The target is a cold shock protein from Pseudomonadota: MFFLFGANDVALGTVKWFNPTKGYGFIAPDDGGNDVFVHISAVEKAGYTSLVEGAKVSYELVMNRSGKQAAENLRLG

The starting antibody Fv, with each chain numbered sequentially: VH: EVQLVESGGGLVQPGGSLRLSCAASGFLSSSDEIHWVRQAPGKGLEWVASIDLLLGDTYYADSVKGRFTISADTSKNTAYLQMNSLRAEDTAVYYCARQRLYPPSDTDNEYWGQGTLVTVSS VL: DIQMTQSPSSLSASVGDRVTITCRASQSIINLLAWYQQKPGKAPKLLIYSASKLQSGVPSRFSGSRSGTDFTLTISSLQPEDFATYYCQQGLNGIYTFGEGTKVEIK

Backbone model:
Amino acid sequence: MFFLFGANDVALGTVKWFNPTKGYGFIAPDDGGNDVFVHISAVEKAGYTSLVEGAKVSYELVMNRSGKQAAENLRLG
Amino acid sequence: EVQLVESGGGLVQPGGSLRLSCAASGFLSSSDEIHWVRQAPGKGLEWVASIDLLLGDTYYADSVKGRFTISADTSKNTAYLQMNSLRAEDTAVYYCARQRLYPPSDTDNEYWGQGTLVTVSS
Amino acid sequence: DIQMTQSPSSLSASVGDRVTITCRASQSIINLLAWYQQKPGKAPKLLIYSASKLQSGVPSRFSGSRSGTDFTLTISSLQPEDFATYYCQQGLNGIYTFGEGTKVEIK
């Protein structure tokens, strides 16, 4: 299920797990919603090589052109 | 700059098989989705198949399910379309296209090849 | 399957005209609609994605809009290089469907 929100909405969450070899992971949103997919490309774009389980992170949930959602504009924090 | 080159098209009898290749000059990665789109002579575009390179998920148009198989070998920067049990209505120019899925941004995210002709005729 | 009904199938227009092409989806596809331009013997070229976002390098005379399941491509002032066939394409749930195409011809 996909939901719509503005591209500038910042959300907060906690890294649930991230596997840099597989190239993806998940963020548990602070608001209690479904886990958020994060691809290694967003991690690298933010200047990181990986995400550590339990790290606090801010992110934008963005829907791509195929209707798949992923975290983008990550900031650890 | 990514260039895509399709190959493997040709003349084949009904019931026959062909394997199309889509060679990318840049890297294919887990960020990408590869599509095959066909166009019969004088007709519009028809999506055929796609593969998500992260998990290898594949999707097919109903018109080709069970007959066509999409695959990719990222170590060779190449995608494939195996076409079995070919029919006259499969006659078309077959294009491959690369769409970047991740990150979801408006960067350089879509390239198409020139197409390869498949003719299915007795 | 989601069906895309594209209209008109063809139109004649002059340089400088405002041209409008529409697609209707048989069910909600959110904003997951793209517009493509194709010239004879060439691969399709992406113009608009996510209903209204202009692809890099595409002139600003092209625009897209959405009202529910109705989507519109507008060319504000038609140029000689814009005579082509245009396709909409939906991408919901990993299944892609093209409209039948609209041929834009010189009047």
């Amino acid at each position: 299920m996909f939901f719509l929100f503005g591209a500038n909405d910042v959300a907060l969450g906690t890294v649930k797990w991230f596997n840099p070899t597989k190239g993806y992971g998940f963020i548990a949103p602070d608001d209690g919603g479904n886990d958020v997919f994060v691809h290694i490309s967003a991690v690298e774009k933010a200047g990181y090589t990986s995400l550590v389980e339990g790290a606090k992170v801010s992110y934008e949930l963005v829907m791509n052109r195929s209707g798949k959602q992923a975290a983008e504009n990550l900031r650890l924090g | 700059e990514v260039q895509l080159v399709e190959s493997g098209g040709g003349l084949v009898q009904p019931g026959g098989s062909l394997r199309l290749s889509c060679a990318a000059s840049g890297f294919l990665s887990s960020s990408d989705e590869i599509h095959w789109v066909r166009q019969a002579p004088g007709k519009g575009l028809e999506w055929v198949a796609s593969i998500d390179l992260l998990l290898g998920d594949t999707y097919y148009a109903d018109s080709v399910k069970g007959r066509f198989t999409i695959s990719a070998d990222t170590s060779k920067n190449t995608a494939y379309l195996q076409m079995n049990s070919l029919r006259a209505e499969d006659t078309a120019v077959y294009y491959c296209a690369r769409q970047r899925l991740y990150p979801p941004s408006d960067t350089d995210n879509e390239y198409w090849g020139q197409g390869t002709l498949v003719t299915v005729s007795s | 399957d989601i069906q895309m009904t594209q209209s008109p199938s063809s139109l004649s227009a002059s340089v400088g005209d405002r041209v409008t092409i529409t697609c209707r989806a048989s069910q909600s596809i959110i904003n997951l609609l793209a517009w493509y331009q194709q010239k004879p013997g060439k691969a399709p070229k992406l113009l608009i994605y996510s209903a209204s976002k202009l692809q890099s390098g595409v002139p600003s005379r092209f625009s897209g809009s959405r009202s529910g399941t109705d989507f519109t491509l507008t060319i504000s002032s038609l140029q000689p290089e814009d005579f082509a066939t245009y396709y909409c394409q939906q991408g919901l749930n990993g299944i892609y469907t093209f409209g039948e195409g609209t041929k834009v011809e010189i009047k």

All structures here are computed, and whether an edit helps, harms or preserves binding is likewise a prediction, not a measurement.

Problem: What happens when the starting design receives heavy S30Y in CDR-H1 and Y102Q in CDR-H3?

Solution: The variant ranks far lower, with no reliable pose. Originally, heavy Ser30 hydrogen-bonds to target His39, while heavy Tyr102 rests against target Phe37, His39 and Ala70. Crowding at 30 or losing the ring at 102 could each disturb this patch.

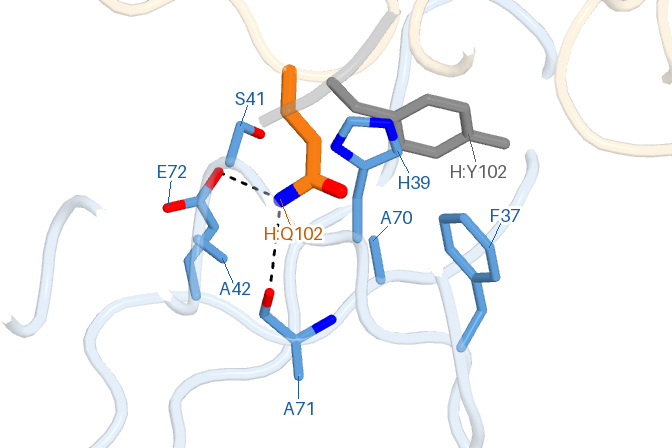
Heavy Y102Q near target Phe37, His39 and Ala70, with the old side chain gray, the new one orange and target residues blue. Here and below, any dashes link polar atoms that lie close in one sampled model; the text counts only contacts that most of the models share.

Problem: How does heavy S31D, in CDR-H1, fare alone?

Solution: It is predicted to weaken binding. Heavy Ser31 only grazes target His39 and Ser41, and the aspartate variant cannot be placed with confidence. A charge may be costly to accommodate here, but the contacts do not settle it.

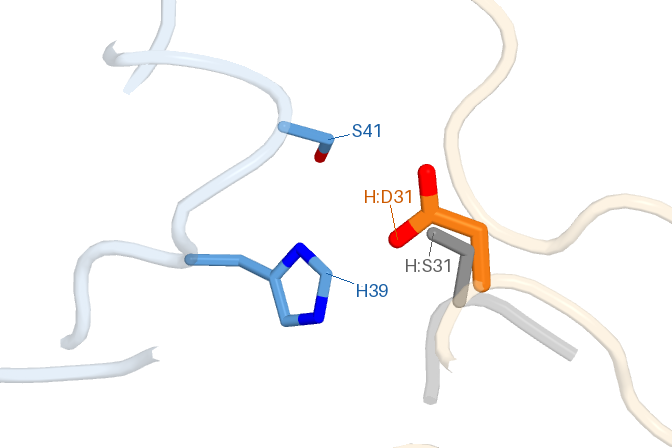
Heavy S31D laid onto the earlier design's pose, beside target His39 and Ser41.

Problem: What comes of combining heavy Q99I and P104I in CDR-H3 with Y49E in the light framework?

Solution: The combination ranks higher and becomes the best design so far. Light Glu49 lies against target Arg65, as the tyrosine did, and adds a salt bridge. Heavy Ile99 keeps the glutamine's packing on that arginine.

Heavy Pro104 touched target Val62, Asn64 and Ala70, whereas Ile104 meets target Lys45, and the neighboring loop backbone gains hydrogen bonds to target Ser41 and Lys45. Charge pairing and a resettled loop could both contribute.

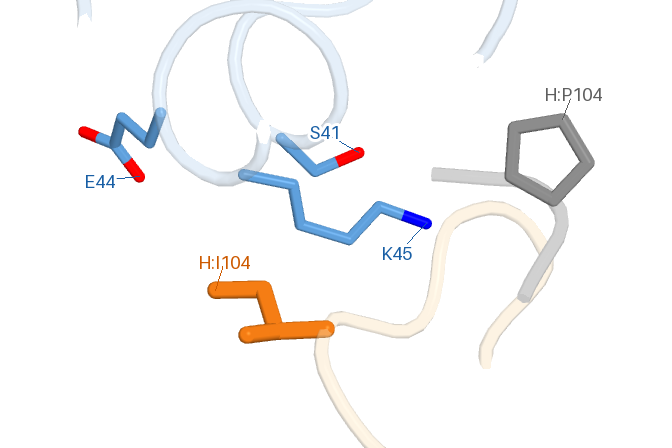
Heavy P104I near target Ser41, Glu44 and Lys45, with the old binder laid onto the new pose.

Problem: Do heavy L54Q and Y59L in CDR-H2, with L32I in CDR-L1, improve on that?

Solution: No, the variant ranks lower. Heavy Gln54 still touches target Tyr24 and Phe37, but a polar amide probably suits those rings less well than leucine. Heavy Leu59 loses the tyrosine's faint contact with target Lys68, and light residue 32 trades target Met63 and Arg65 for Gly67.

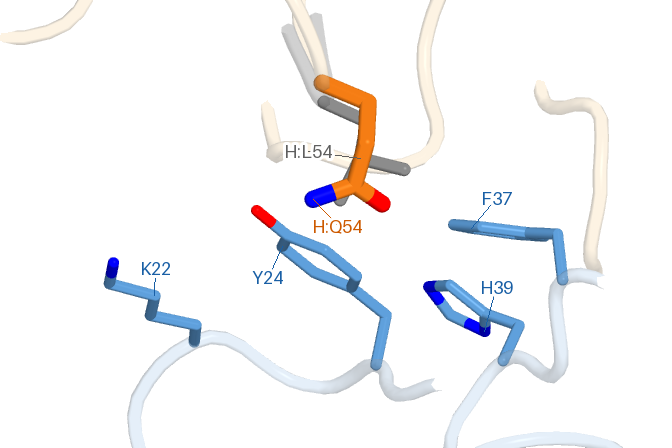
Heavy L54Q beside target Tyr24 and Phe37.

Problem: What is the effect of heavy D52H and Y102H together with light L32F?

Solution: The set is predicted to be strongly deleterious, and no dependable pose emerges. It removes the salt bridge from heavy Asp52 to target Lys68, shrinks the ring facing target Phe37 and His39, and enlarges the side chain against target Met63 and Arg65. Any of these could be responsible.

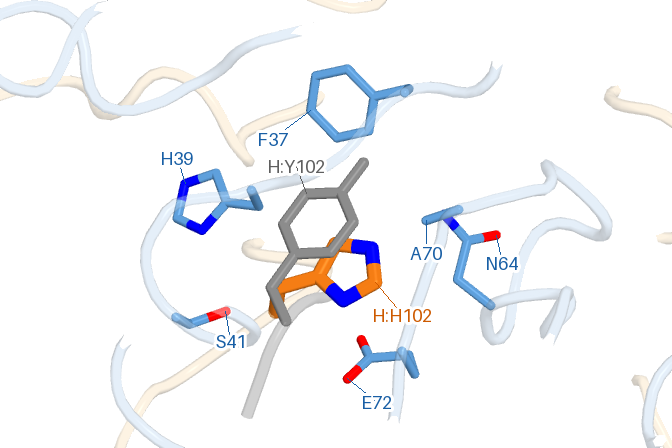
Heavy Y102H near target Phe37, His39 and Ser41.

Problem: Where does pairing heavy L54I in CDR-H2 with N109P in CDR-H3 lead?

Solution: The pair is predicted to strengthen binding greatly and is carried forward. Heavy Ile54 packs against target Tyr24 and Phe37 just as leucine did, while its neighbor Leu55 now reaches target Tyr24, Phe26 and Phe37. Neither asparagine nor proline at heavy 109 holds a steady contact.

Better hydrophobic cover of the aromatic patch, or a loop stiffened by proline, may outweigh the hydrogen bonds lost to target His39, Ser41 and Lys45. The two edits' shares cannot be separated.

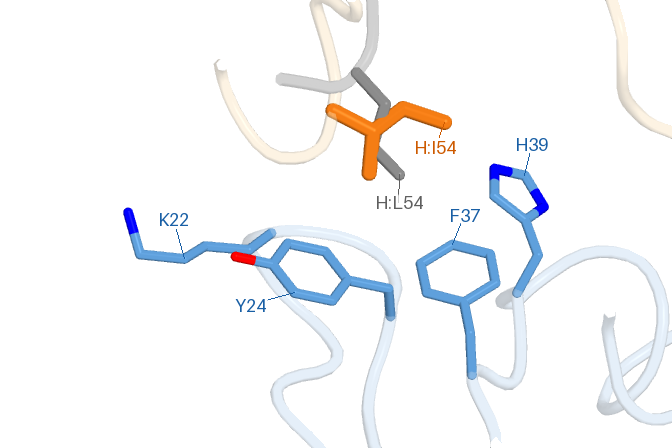
Heavy L54I beside target Tyr24 and Phe37.

Problem: What does light G91N do in CDR-L3?

Solution: It is predicted to be beneficial, giving a new best design so far. The glycine hardly reached target Ser66. The asparagine packs against it and hydrogen-bonds to the backbone of target Arg65, so its short amide seems well matched to this loop. Nearby, light Asn93 gains a backbone hydrogen bond with target Gly67, although light Tyr96 loses its bond to target Ser66.

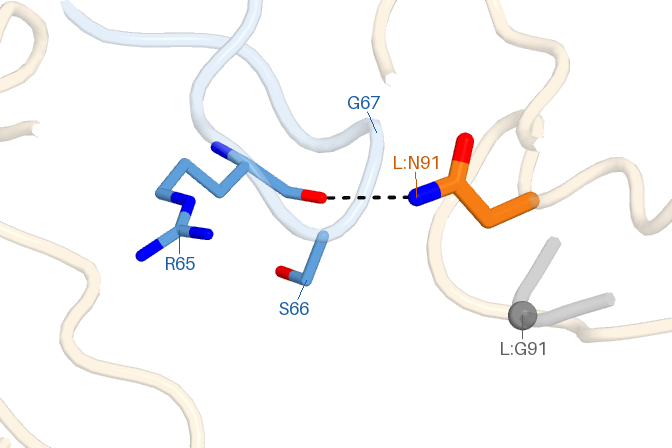
Light G91N beside target Arg65, Ser66 and Gly67.

Problem: How does heavy Y102H behave as a single edit?

Solution: It ranks far lower. Like the tyrosine, histidine touches target Phe37, His39 and Asn64 and hydrogen-bonds to Asn64, and it even adds a backbone bond to His39. These contacts alone do not explain the drop. Tyrosine's larger ring may fill the site better, and heavy Leu55 also comes away from target Phe37 in this variant.

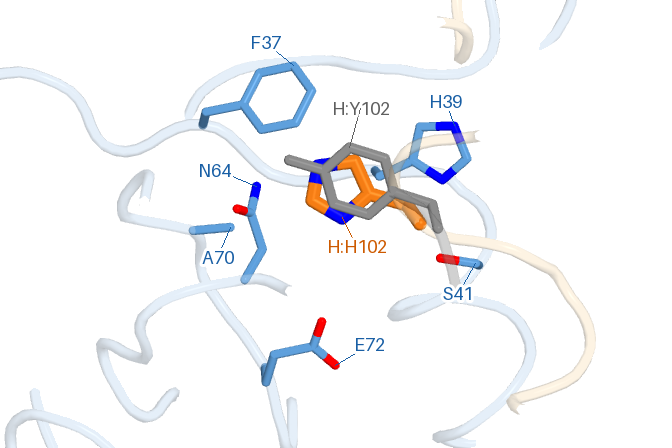
Heavy Y102H among target Phe37, His39 and Asn64.

Problem: And what about histidine in CDR-L3, with light Y96H?

Solution: This edit is predicted to be neutral and is not kept. Packing against target Ser66 gives way to a hydrogen bond with it, while light Leu32 and Glu49 lose some packing. The gain and losses may cancel.

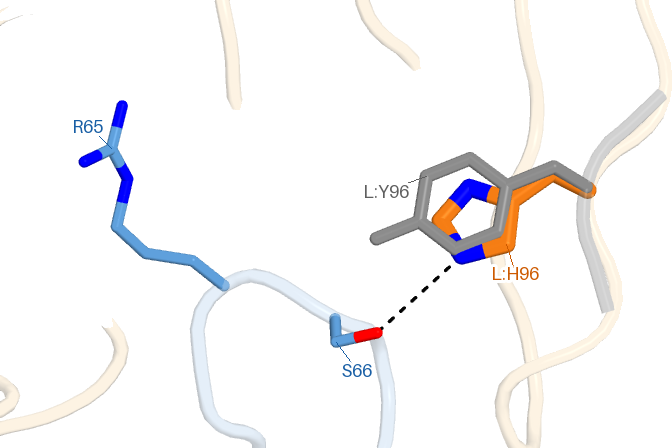
Light Y96H near target Arg65 and Ser66.

Problem: What follows from heavy E33T in CDR-H1, light Q55Y in CDR-L2 and light G94Q in CDR-L3?

Solution: Predicted binding weakens sharply. Heavy Glu33 forms a salt bridge with target Lys68 and a hydrogen bond with Ser66, and the short, uncharged threonine makes neither. Light Gln94 bonds to the backbone of target Ser66, as glycine did, and adds packing on Lys68. Light Tyr55 drops a marginal contact with target Arg65. The missing acid is the likeliest cause, though it is not tested alone.

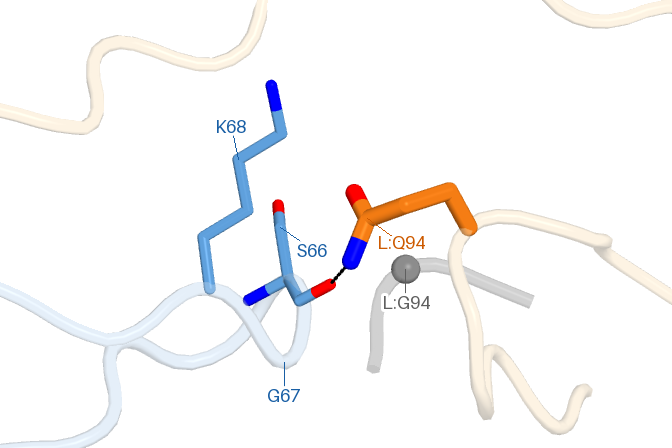
Light G94Q beside target Ser66, Gly67 and Lys68.

Problem: How does CDR-H3 respond to heavy I99R and P103H?

Solution: The variant ranks much lower. Heavy Arg99 keeps the isoleucine's packing on target Arg65 and bonds to its backbone, but brings two positive charges close together, which is probably unfavorable. Heavy His103 merely brushes target Ser41, where proline packed, and the salt bridge from heavy Glu33 to target Lys68 is lost.

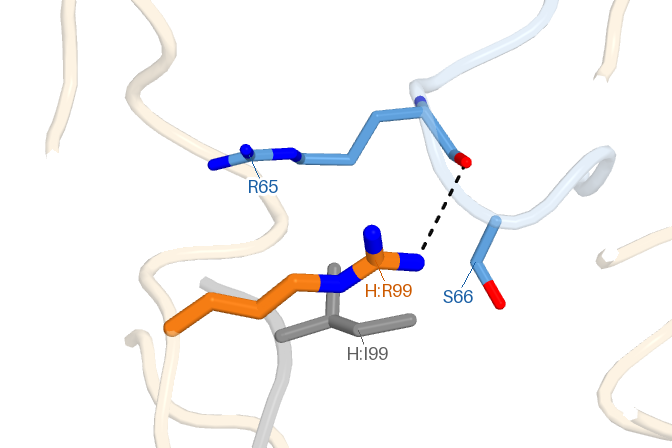
Heavy I99R near target Arg65 and Ser66.

Problem: What if heavy T58I accompanies two reversions, heavy I104P and light E49Y?

Solution: Together they are predicted to be highly deleterious. In the best design so far, heavy Ile104 lies against target Val62, Asn64 and Glu72, and proline retains only Glu72. Light Tyr49 packs on target Arg65 but cannot form the salt bridge. Heavy residue 58 has no steady contact either way, so suspicion falls mainly on the reversions.

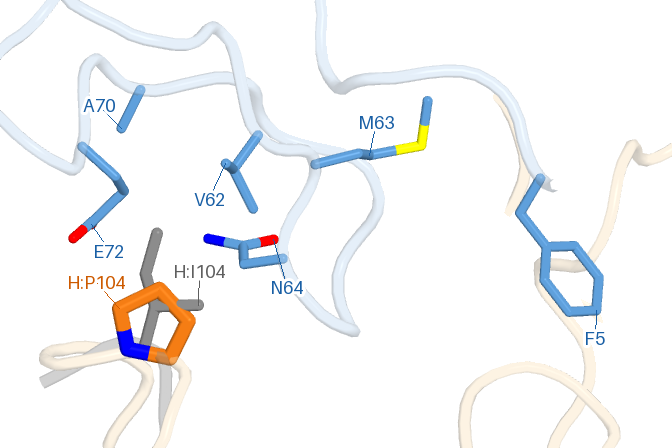
Heavy I104P near target Val62, Asn64 and Glu72.

Problem: How do light N31W, E49Q and N91L perform together?

Solution: They rank lower. Light Trp31 reaches target Phe2, Leu4 and Met63, where asparagine had no stable contact. However, light Gln49 reduces the salt bridge with target Arg65 to a hydrogen bond, and light Leu91 cannot bond to that arginine's backbone. The new hydrophobic contact apparently fails to repay the polar losses.

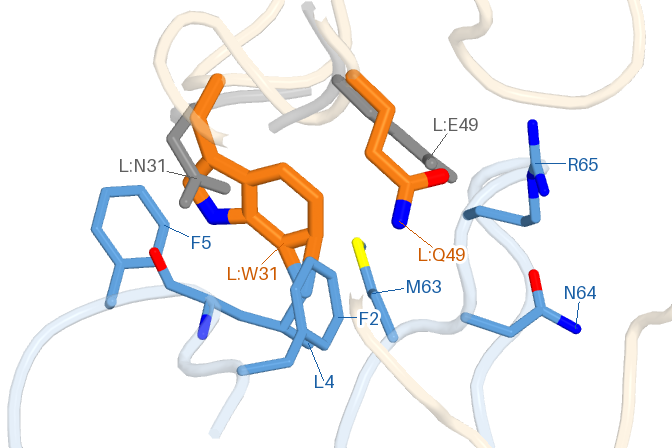
Light N31W and E49Q with target Phe2, Leu4, Met63 and Arg65.

Problem: What is the result of heavy L55K, Y102T and D108K?

Solution: The variant ranks far lower and has no trustworthy pose. Heavy Leu55 and Tyr102 both covered the target's aromatic patch, a job for which charged lysine and small threonine seem poorly suited. Heavy Asp108 bonded through its backbone to target Arg65, which a lysine there might repel.

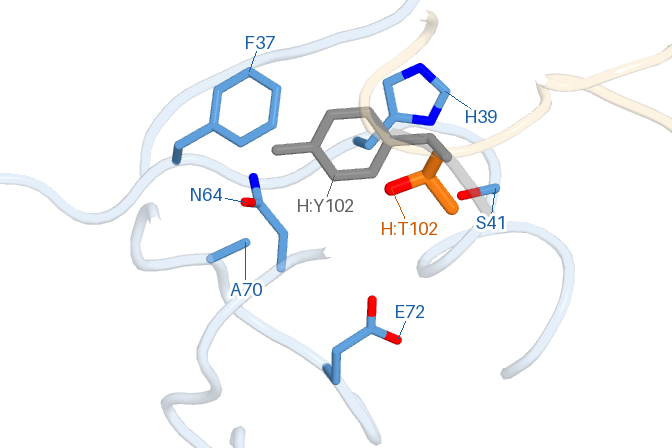
Heavy Y102T near target Phe37, His39 and Asn64.

Problem: How do the larger side chains of heavy I54W and P103Y fare?

Solution: They are predicted to weaken binding substantially. Heavy Trp54 keeps target Tyr24 and Phe37, adding a backbone bond to Tyr24 and packing on Lys68. Heavy Tyr103 only skims target Ser41 and Lys45. The pose shifts, with heavy Leu55 leaving target Phe37 and heavy Ile99 leaving target Arg65, which suggests that the extra bulk displaces existing packing.

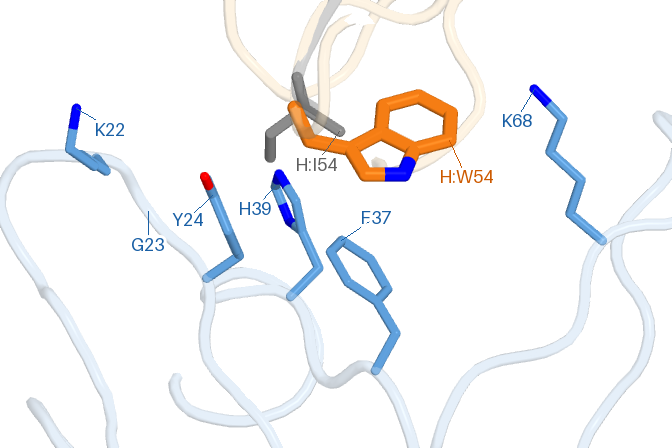
Heavy I54W beside target Tyr24, Phe37 and Lys68.

Problem: Does heavy D106N with light Y96W change the ranking?

Solution: The pair ranks about level, and the best design so far stands. Heavy Asn106 hydrogen-bonds to target Arg65, which aspartate scarcely touched. Light Trp96 gives up the tyrosine's contact with target Ser66, while the nearby light backbone gains bonds to that serine. This looks like an even exchange.

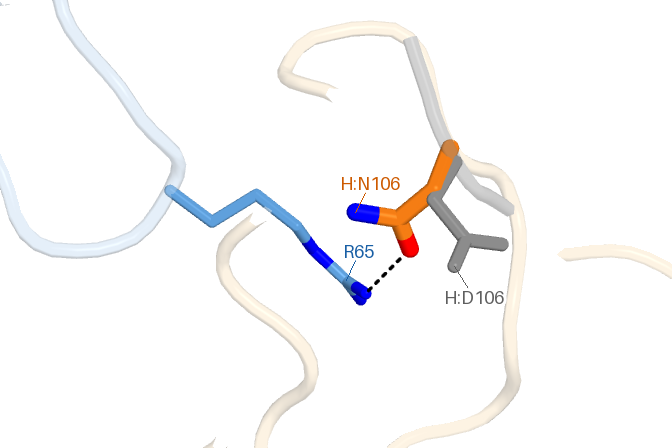
Heavy D106N beside target Arg65.

Problem: What do heavy Y59F, light L32R and light E49G do in combination?

Solution: They are predicted to be neutral and are not adopted. Heavy Phe59 packs against target Lys68 as tyrosine did. Light Gly49 loses both packing and salt bridge with target Arg65, while light Arg32 keeps the leucine's contact with target Met63 and adds hydrogen bonds to the backbone of Asn64 and Arg65. These may compensate, so the salt bridge appears replaceable.

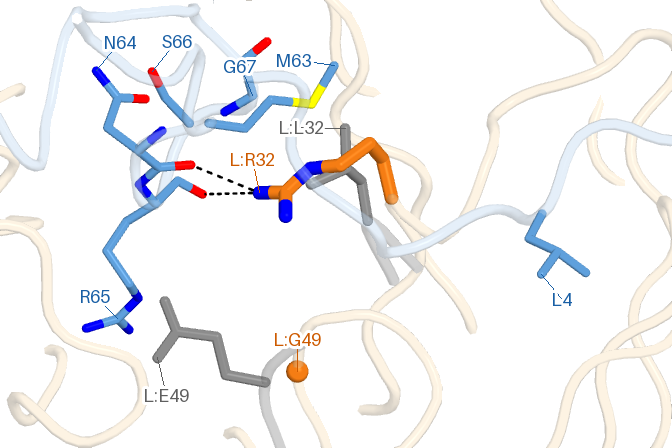
Light L32R and E49G near target Met63, Asn64 and Arg65.

The best design overall carries heavy L54I, Q99I, P104I and N109P with light Y49E and G91N, and ranks far higher than the start: VH: EVQLVESGGGLVQPGGSLRLSCAASGFLSSSDEIHWVRQAPGKGLEWVASIDLILGDTYYADSVKGRFTISADTSKNTAYLQMNSLRAEDTAVYYCARIRLYPISDTDPEYWGQGTLVTVSS VL: DIQMTQSPSSLSASVGDRVTITCRASQSIINLLAWYQQKPGKAPKLLIESASKLQSGVPSRFSGSRSGTDFTLTISSLQPEDFATYYCQQNLNGIYTFGEGTKVEIK

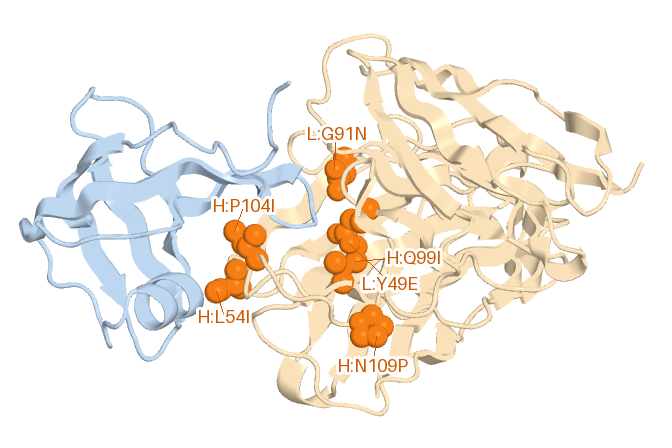
The final complex, with the target pale blue, the binder pale orange and side chains that differ from the start as orange spheres.

On the target's Tyr24, Phe37 and His39 patch, the predictions favor medium-sized aliphatic side chains at heavy 54 and 55 and tyrosine at heavy 102. Every variant replacing that tyrosine ranks far lower, including histidine alone. Beside it, they favor proline at heavy 103 against target Ser41 and isoleucine at heavy 104 against target Val62, Asn64 and Glu72. Heavy Pro109 belongs to the largest gain despite making no steady contact.

Along the target's Arg65 to Lys68 stretch, they favor complementary charge and backbone hydrogen bonds: acids at heavy 33 and 52 for Lys68, and heavy Ile99, light Glu49 and light Asn91 around Arg65. Of these, only Asn91 is supported by a single edit. Light 96 and the hydroxyl of heavy Tyr59 appear more forgiving.

The predictions argue against aspartate at heavy 31 and, less certainly because the edits come in groups, against polar or oversized side chains on the aromatic patch, bulky rings at heavy 103, and positive charge at heavy 99 or 108. Added contacts tend not to pay when they come at the cost of existing fit.